Reshaping a Nanobody Interface on the Citrate Lyase Acyl Carrier Protein

The surface considered here lies on the bacterial citrate lyase acyl carrier protein, where a helix and its neighbouring loops offer a nonpolar patch beside polar and positively charged side chains. The binder is a nanobody, a single antibody domain that reaches its target mainly through three loops, CDR1 to CDR3. Every structure and every binding outcome below is computed; none is measured. Residues are numbered sequentially along each chain shown.

Target sequence: MELKVAAVAGTTDKNDIFISIEPSSQGIEISLKSKVMEQFGDNIRETIENTLKDMGISSAKIEAEDNGAVEVVIMSRVQTAVMRSAQSTKYIWK

Starting nanobody: QVQLQESGGGLVQAGGSLRLSCAASGNTSVLNNIGWYRQAPGKEREFVAAISSNGSTYYADSVKGRFTISRDNAKNTVYLQMNSLKPEDTAVYYCASLTDEYWGQGTQVTVSS

A model of the two together, with the target as the first chain:
């Protein structure tokens, strides 16, 4: 799957995460802001990275602002942002 | 846009069971991750369970072992089987399309002691 345009998903509301994604040739780069950064920052990054890998994305620039999202919400917002960025309605798990 | 319709709520005695349904219609994405949340009076809405488009399931610790989420893709419906219900499970239960970013209207579950 190839990213084509910048896209966003989610909100900055409580219990949500706002994801901004854009195409990159520099591998996966994640800039994360989180109200729970010290305690859960590594877990949030890992969830974003694993979701990108599962969708077949090896290069992307991600900006994320987390306000307490649970793991499945983080996964879902990344998936939506990737699909919007790739301008695709198809997704194949690996 | 996507439409979500919850059903199956009601009154049940503690220790009993209910099965909630969330039927999706309209223009859903192929990544159709559906979650259940609940909100009791005076409390914040909390995550209960979710099922991803590939069938992976996620549960809040408070419901693990008692609740089971499943999906029937032919009917575009997600189910929440709630067993061993407790009075603290009393809430309005909402289904949500996490990937379409849309919420249902909610269904009341009341567990009497």

In the starting model, the binder's Phe47, Ala50, Tyr58 and Leu98 pack on the target's Val72, and Phe47 also reaches Val70. Asn33 in CDR1 hydrogen-bonds to target Ser76 and Gln79. In CDR3, Thr99 packs on Ser76, while its backbone hydrogen-bonds to Thr80. Glu101 forms salt bridges with Arg77 and Arg84 and hydrogen-bonds to the backbone of Gly10. Framework residue Glu44 pairs with Lys14. Each mutant is compared with the working design, meaning the best design so far.

1. The first mutant combines Leu31Gln in CDR1, Tyr58His in CDR2 and Leu98Glu in CDR3. Together they are predicted to hurt binding to the target severely, and the starting design stays in place. Leu31 has no steady target contact, but Tyr58 and Leu98 both pack on Val72. The model gives no dependable pose for the mutant, so its new contacts cannot be read. Placing a charge where Leu98 meets a nonpolar side chain is a plausible cause, though the three substitutions are not separated.

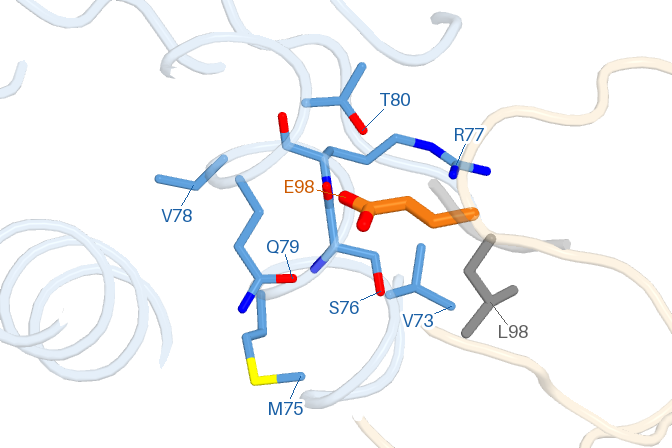
Leu98Glu laid onto the earlier design's pose, with the old side chain gray, the new one orange and target residues including Ser76, Arg77 and Thr80 blue. Here and below, any dashes link polar atoms that lie close in one sampled model; a bond that most other predictions lack is treated as absent in the text.

2. Against the target, the Thr99Asn mutant is predicted to perform better than the working design, and it becomes the new one. Thr99, in CDR3, packs on Ser76. Asn99 instead hydrogen-bonds through its side chain to Gln79 and to the backbone of Ser76, while the binder's backbone keeps its bond to Thr80. The gain probably reflects the amide side chain, which suits this polar stretch of the helix.

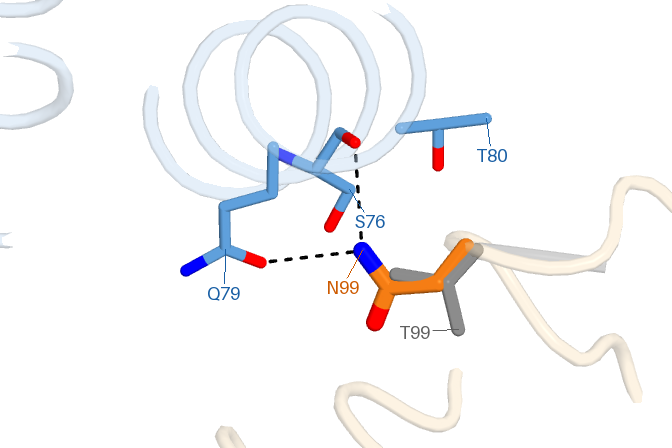
Thr99Asn beside target residues Ser76, Gln79 and Thr80.

3. Here Asn33Met, in CDR1, is examined. Binding to the target is predicted to be greatly diminished by it, so Asn33 is retained. Asn33 hydrogen-bonds to Ser76 and Gln79; Met33 packs on Val72 instead. Neighbouring Asn32 gains contact with Trp93, but Ala50 loses Val72 and Glu44 loses its salt bridge with Lys14. A likely reason is that methionine's nonpolar side chain cannot replace the lost hydrogen bonds.

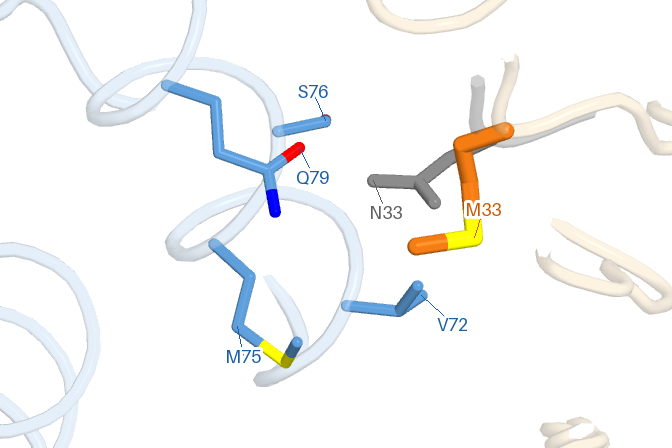
Asn33Met beside target residues Val72, Met75, Ser76 and Gln79.

4. Thr28Glu, compared with the working design, is predicted to preserve affinity for the target; the two rank about equally, and the working design is unchanged. Thr28 sits at the edge of CDR1 and only grazes Lys90, and Glu28 makes no lasting contact at all. Elsewhere, the salt bridge to Lys14 passes from Glu44 to Glu46, and Phe47 gains packing and a backbone hydrogen bond at Asn15. The level result fits a position that contributes little in either form.

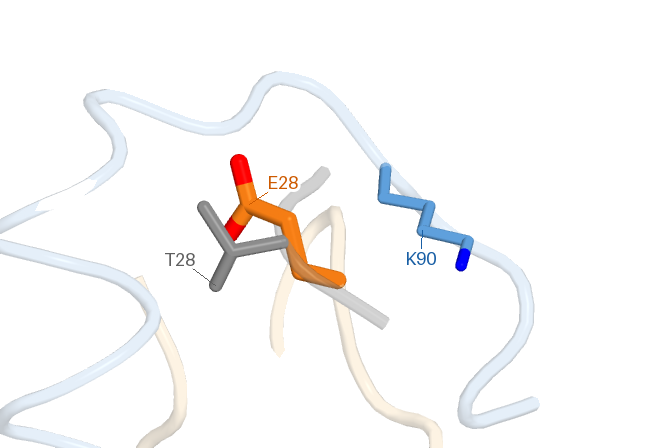
Thr28Glu beside target residue Lys90.

5. The next mutant joins Ile34Met in CDR1, Asn54Gly in CDR2 and Asn99Ile in CDR3. This combination may render the binder, relative to the working design, far less potent at binding the target, and it is set aside. Neither Ile34 nor Asn54 holds a steady target contact, whereas Asn99 bonds to Ser76, Gln79 and Thr80. No trustworthy arrangement emerges for the mutant, so the contacts cannot show which substitution is responsible.

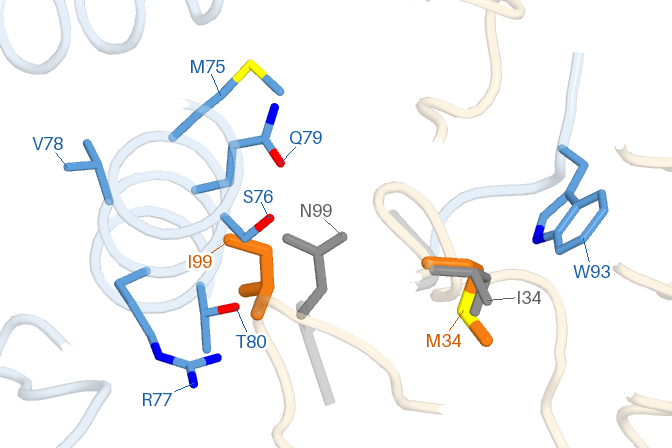
Asn99Ile and Ile34Met laid onto the earlier design's pose, near target residues Ser76, Gln79, Thr80 and Trp93.

6. Consider Asn99Leu, a single substitution in CDR3. It is predicted to hurt binding to the target, and Asn99 remains. Leu99 packs on Ser76 and Gln79, and the backbone bond to Thr80 survives, but the side-chain hydrogen bonds made by Asn99 disappear. Phe47 and Ala50 also lose their packing on Val72. Leucine is nonpolar, so it probably cannot repay the polar partners that asparagine satisfied.

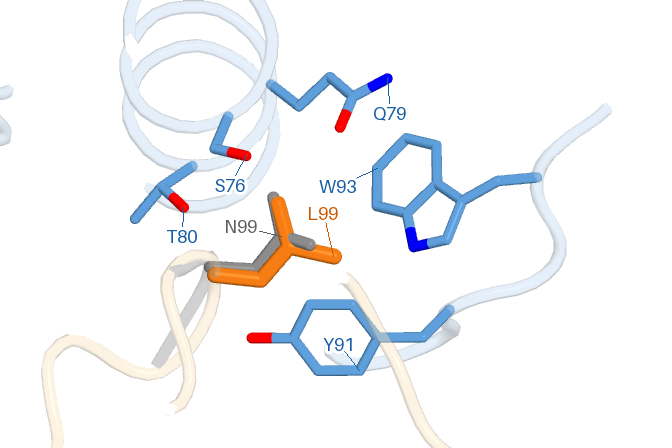
Asn99Leu beside target residues Ser76, Gln79, Thr80, Tyr91 and Trp93.

7. Against the target, the triple mutant Leu31Met, Asn33Met and Glu101His is predicted to perform far worse than the working design, which is kept. Leu31 has no steady contact, but Asn33 bonds to Ser76 and Gln79, and Glu101 joins Arg84 to the backbone of Gly10. The mutant's own contacts remain unresolved. Losing the negative charge opposite Arg84 may contribute, as may the loss of Asn33, and this mutant cannot apportion the damage.

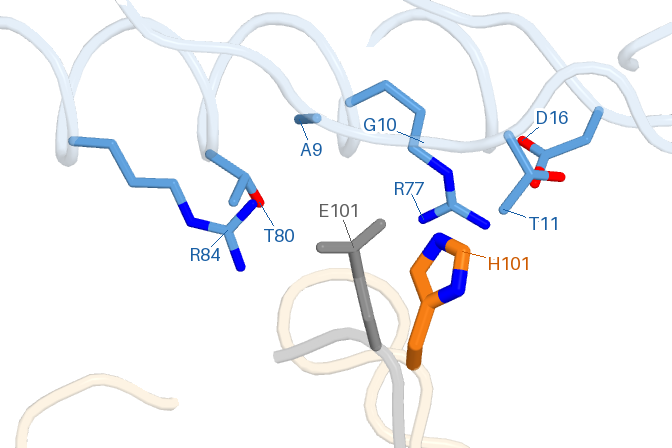
Glu101His beside target residues Gly10, Arg77, Thr80 and Arg84.

8. Here Asn33Phe, in CDR1, is examined. Binding to the target is predicted to be strongly diminished by it, and Asn33 stays. Phe33 packs on Val72, Met75 and Ser76, but the hydrogen bonds to Ser76 and Gln79 are gone. The binder also shifts: Asn99 loses its side-chain bonds, and Ala50 leaves Val72. New contacts from Ser29 to Lys90 and Tyr91, and from Asn32 to Ser76, do not rescue the prediction. The larger aromatic ring may displace the loops from their earlier fit.

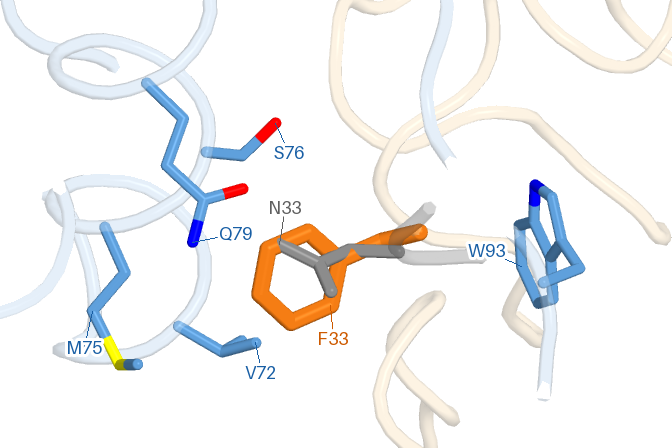
Asn33Phe beside target residues Val72, Met75, Ser76, Gln79 and Trp93.

9. Glu101Tyr, compared with the working design, is predicted to reduce affinity for the target greatly, and Glu101 is retained. In CDR3, Glu101 forms a salt bridge with Arg84 and hydrogen-bonds to the backbone of Gly10. Tyrosine carries no negative charge to pair with that arginine, which probably matters here. The model offers no reliable placement for Tyr101, so any replacement contacts are unknown.

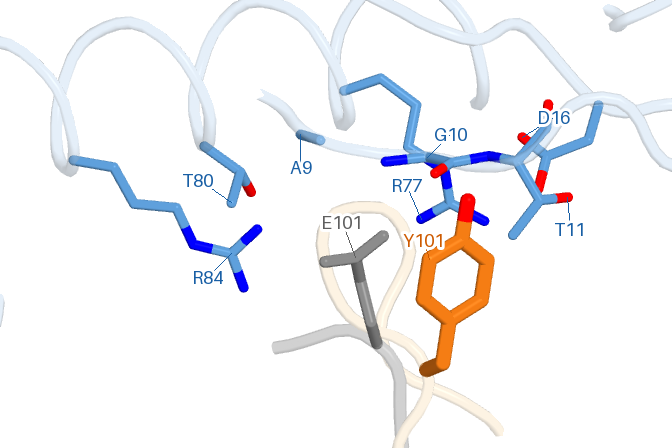
Glu101Tyr laid onto the earlier design's pose, near target residues Gly10, Arg77, Thr80 and Arg84.

10. The next mutant carries Val30Trp and Leu31Tyr in CDR1 with Ser52Phe in CDR2. These substitutions may render the binder, relative to the working design, far less potent at binding the target, and none is adopted. Val30 packs on Lys90, Leu31 has no steady contact, and Ser52 lies only at the margin of Met75. The mutant's pose is too uncertain to interpret. Three bulky aromatic side chains may crowd the interface, but their effects are not isolated.

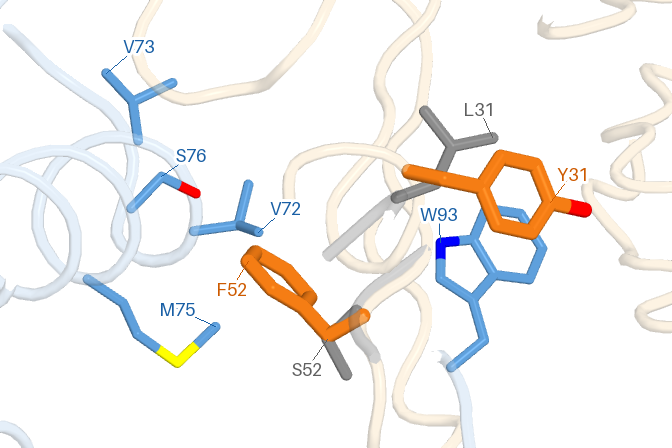
Ser52Phe and Leu31Tyr laid onto the earlier design's pose, near target residues Val72, Met75, Ser76 and Trp93.

11. Consider Ser52Thr and Asn54Gly in CDR2 together with Asn99Ile in CDR3. The combination is predicted to help binding to the target, and all three substitutions enter the working design. Thr52 merely brushes Val72, and Gly54 has no steady contact, as was true of Asn54. Ile99 gives up the side-chain bonds of Asn99 but packs on Ser76 and Trp93, keeping the backbone bond to Thr80. The pose shifts: Glu46 replaces Glu44 as the partner of Lys14, and Phe47 engages Asn15. Nonpolar contact with Trp93 may help, but the gain belongs to the set.

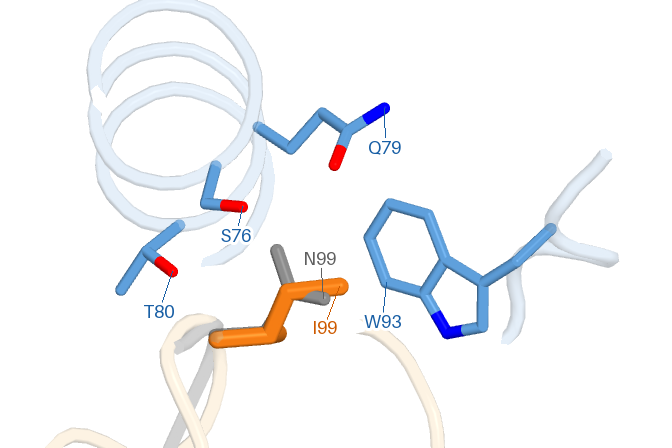
Asn99Ile beside target residues Ser76, Gln79, Thr80 and Trp93.

12. Against the target, the Ile99Thr mutant is predicted to perform far worse than the working design, so Ile99 stays. This restores the original CDR3 residue alongside the newer CDR2 residues. Thr99 still packs on Ser76, and its backbone still bonds to Thr80, but contact with Trp93 is lost. Threonine's smaller, more polar side chain is a reasonable explanation for that loss.

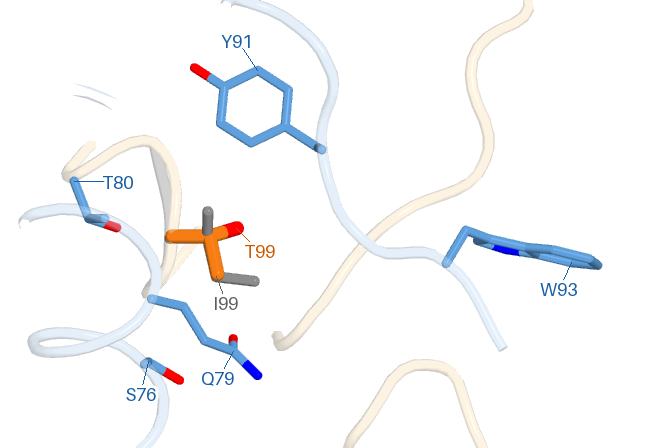
Ile99Thr beside target residues Ser76, Gln79, Thr80, Tyr91 and Trp93.

13. Here Leu98Met, in CDR3, is examined. Binding to the target is predicted to be greatly diminished by it, and Leu98 is kept. In the working design, Leu98 contributes a backbone hydrogen bond to Arg77. Met98 preserves that bond and adds packing on Val72 and Val73, while Phe47 loses its backbone bond to Asn15. The contacts alone do not account for so large a fall.

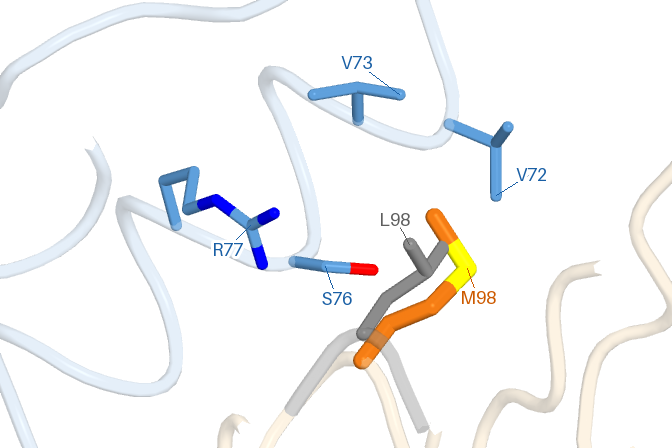
Leu98Met beside target residues Val72, Val73, Ser76 and Arg77.

14. Leu98Tyr, compared with the working design, is predicted to reduce affinity for the target greatly, and Leu98 again remains. The starting point is the same backbone bond to Arg77. No dependable pose is found for Tyr98, so its contacts are unknown. Tyrosine is larger than leucine and carries a polar hydroxyl, and either feature may be poorly accommodated.

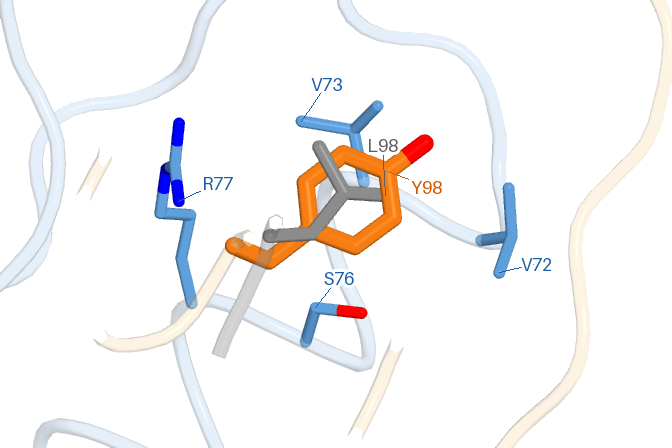
Leu98Tyr beside target residues Val72, Val73, Ser76 and Arg77.

15. Glu101Arg, in CDR3, may render the binder, relative to the working design, far less potent at binding the target; Glu101 is retained. Glu101 pairs with Arg84 and hydrogen-bonds to the backbone of Gly10. Arg101 instead brings a second positive charge close to Arg84, and the resulting repulsion is a likely cause. The pose shifts as well, with Glu46 losing Lys14 and Phe47 losing Asn15.

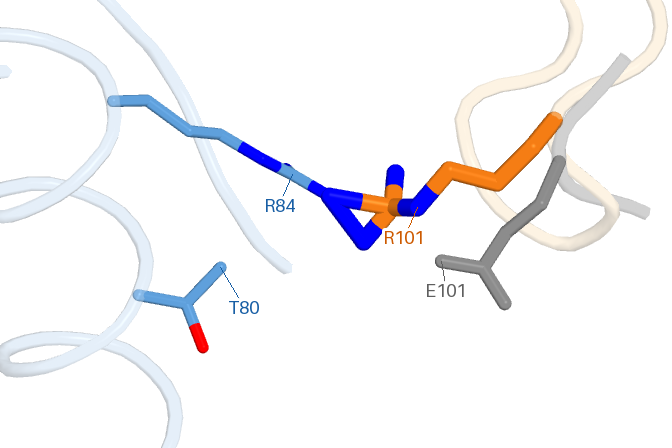
Glu101Arg with the old binder laid onto the new pose, near target residues Thr80 and Arg84.

16. Consider Gly54His in CDR2 with Leu98Asn and Ile99Leu in CDR3. Together they are predicted to hurt binding to the target severely, and the working design is unchanged. Gly54 has no steady contact, Leu98 bonds through its backbone to Arg77, and Ile99 packs on Ser76 and Trp93 while its backbone bonds to Thr80. The mutant's pose is not reliable enough to show what replaces these contacts, and the share of each substitution remains open.

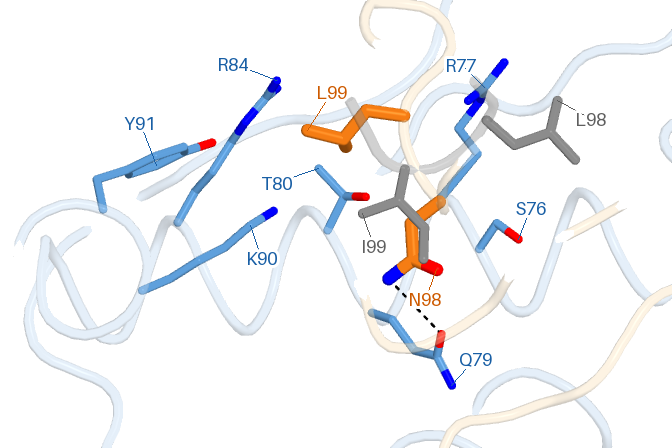
Ile99Leu and Leu98Asn beside target residues Ser76, Arg77, Gln79, Thr80 and Tyr91.

17. Against the target, the Asn33Tyr mutant is predicted to perform far worse than the working design, so Asn33 stays. Asn33 now hydrogen-bonds to Ser76. In the mutant, the binder adopts a different pose altogether: Tyr33 packs on Val36, Phe40 and Gly68 and hydrogen-bonds to the backbone of Ala69. The bulkier aromatic side chain may be incompatible with the original arrangement.

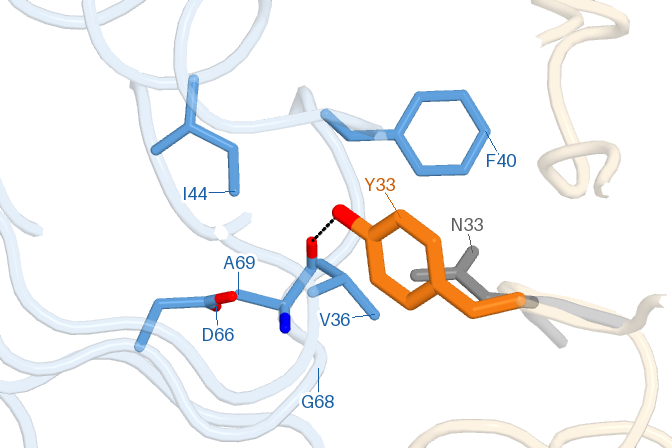
Asn33Tyr with the old binder laid onto the new pose, near target residues Val36, Phe40, Gly68 and Ala69.

18. Here Asn33Thr in CDR1, Ser53Lys in CDR2 and Glu101Tyr in CDR3 are examined together. Binding to the target is predicted to be greatly diminished by them, and none is carried forward. Asn33 bonds to Ser76, Ser53 lies at the fringe of Trp93, and Glu101 holds Arg84 and Gly10. The mutant's contacts cannot be resolved. Removing the charge at position 101 is a probable contributor, but the other two effects are not separated.

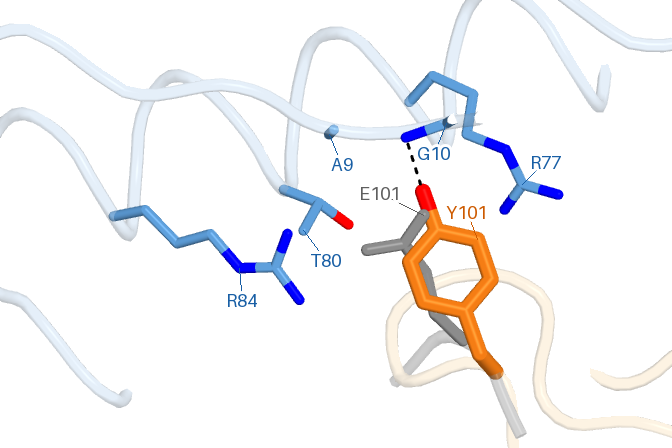
Glu101Tyr beside target residues Gly10, Arg77, Thr80 and Arg84.

19. Ile99Met, compared with the working design, is predicted to reduce affinity for the target greatly, and Ile99 is retained. Met99 packs on Ser76, Gln79, Tyr91 and Trp93 and keeps the backbone bond to Thr80, so it touches more of the target than Ile99 does. Yet Phe47 loses Asn15, and the partner of Lys14 reverts from Glu46 to Glu44. Methionine's more flexible side chain may fit less well, but the contacts leave the size of the loss unexplained.

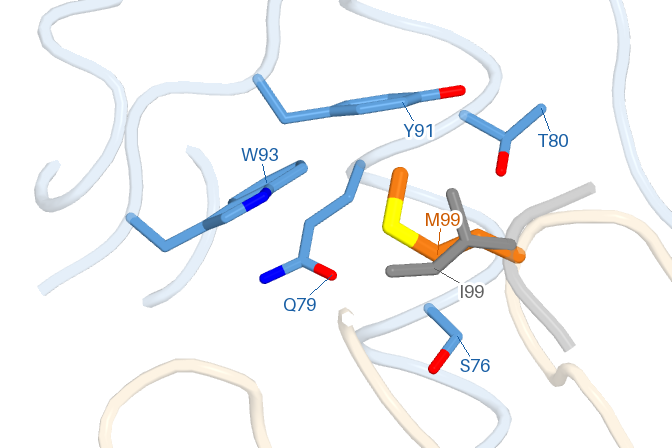
Ile99Met beside target residues Ser76, Gln79, Thr80, Tyr91 and Trp93.

The best design overall is the mutant from paragraph 11. It differs from the starting nanobody by Ser52Thr, Asn54Gly and Thr99Ile, and is predicted to bind far better.

Final nanobody: QVQLQESGGGLVQAGGSLRLSCAASGNTSVLNNIGWYRQAPGKEREFVAAITSGGSTYYADSVKGRFTISRDNAKNTVYLQMNSLKPEDTAVYYCASLIDEYWGQGTQVTVSS

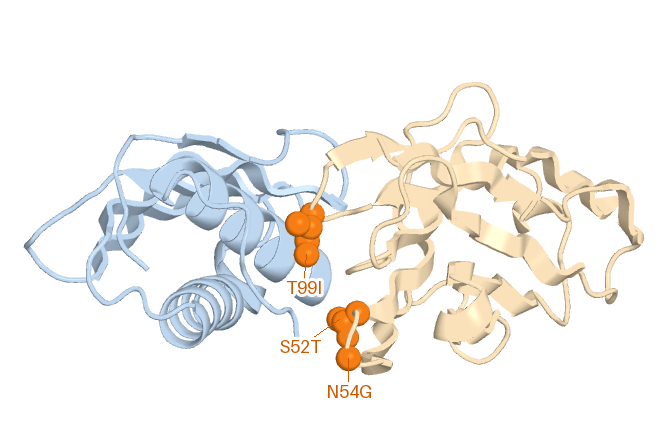
The whole final complex, with the target pale blue, the binder pale orange and the side chains that differ from the start shown as orange spheres.

What this target wants from a binder, according to the predictions, is a small set of well-matched side chains. Position 33 favors asparagine, which hydrogen-bonds to Ser76; methionine, phenylalanine and tyrosine each fail there alone, even when they gain packing. Position 101 favors a negatively charged glutamate facing Arg84 and the backbone of Gly10. Tyrosine and arginine are both strongly disfavored as single substitutions, and a positive charge is best avoided.

Position 98 favors leucine. Methionine and tyrosine fail alone, while glutamate and asparagine appear only in failing combinations. Position 99 depends on its surroundings: asparagine improves on threonine in the original setting, where leucine falls behind asparagine, and isoleucine beats threonine and methionine once Thr52 and Gly54 are present. Isoleucine is never tested alone, so its own share of the gain, like that of the two CDR2 substitutions, remains uncertain.

Around these positions, Phe47, Ala50 and Tyr58 supply nonpolar packing on Val70, Val72 and Val73, and a framework glutamate answers Lys14. Position 28, at the edge, tolerates change but offers no predicted benefit. Above all, the predictions favor fit over the number of contacts: several substitutions gain packing and still lose predicted affinity.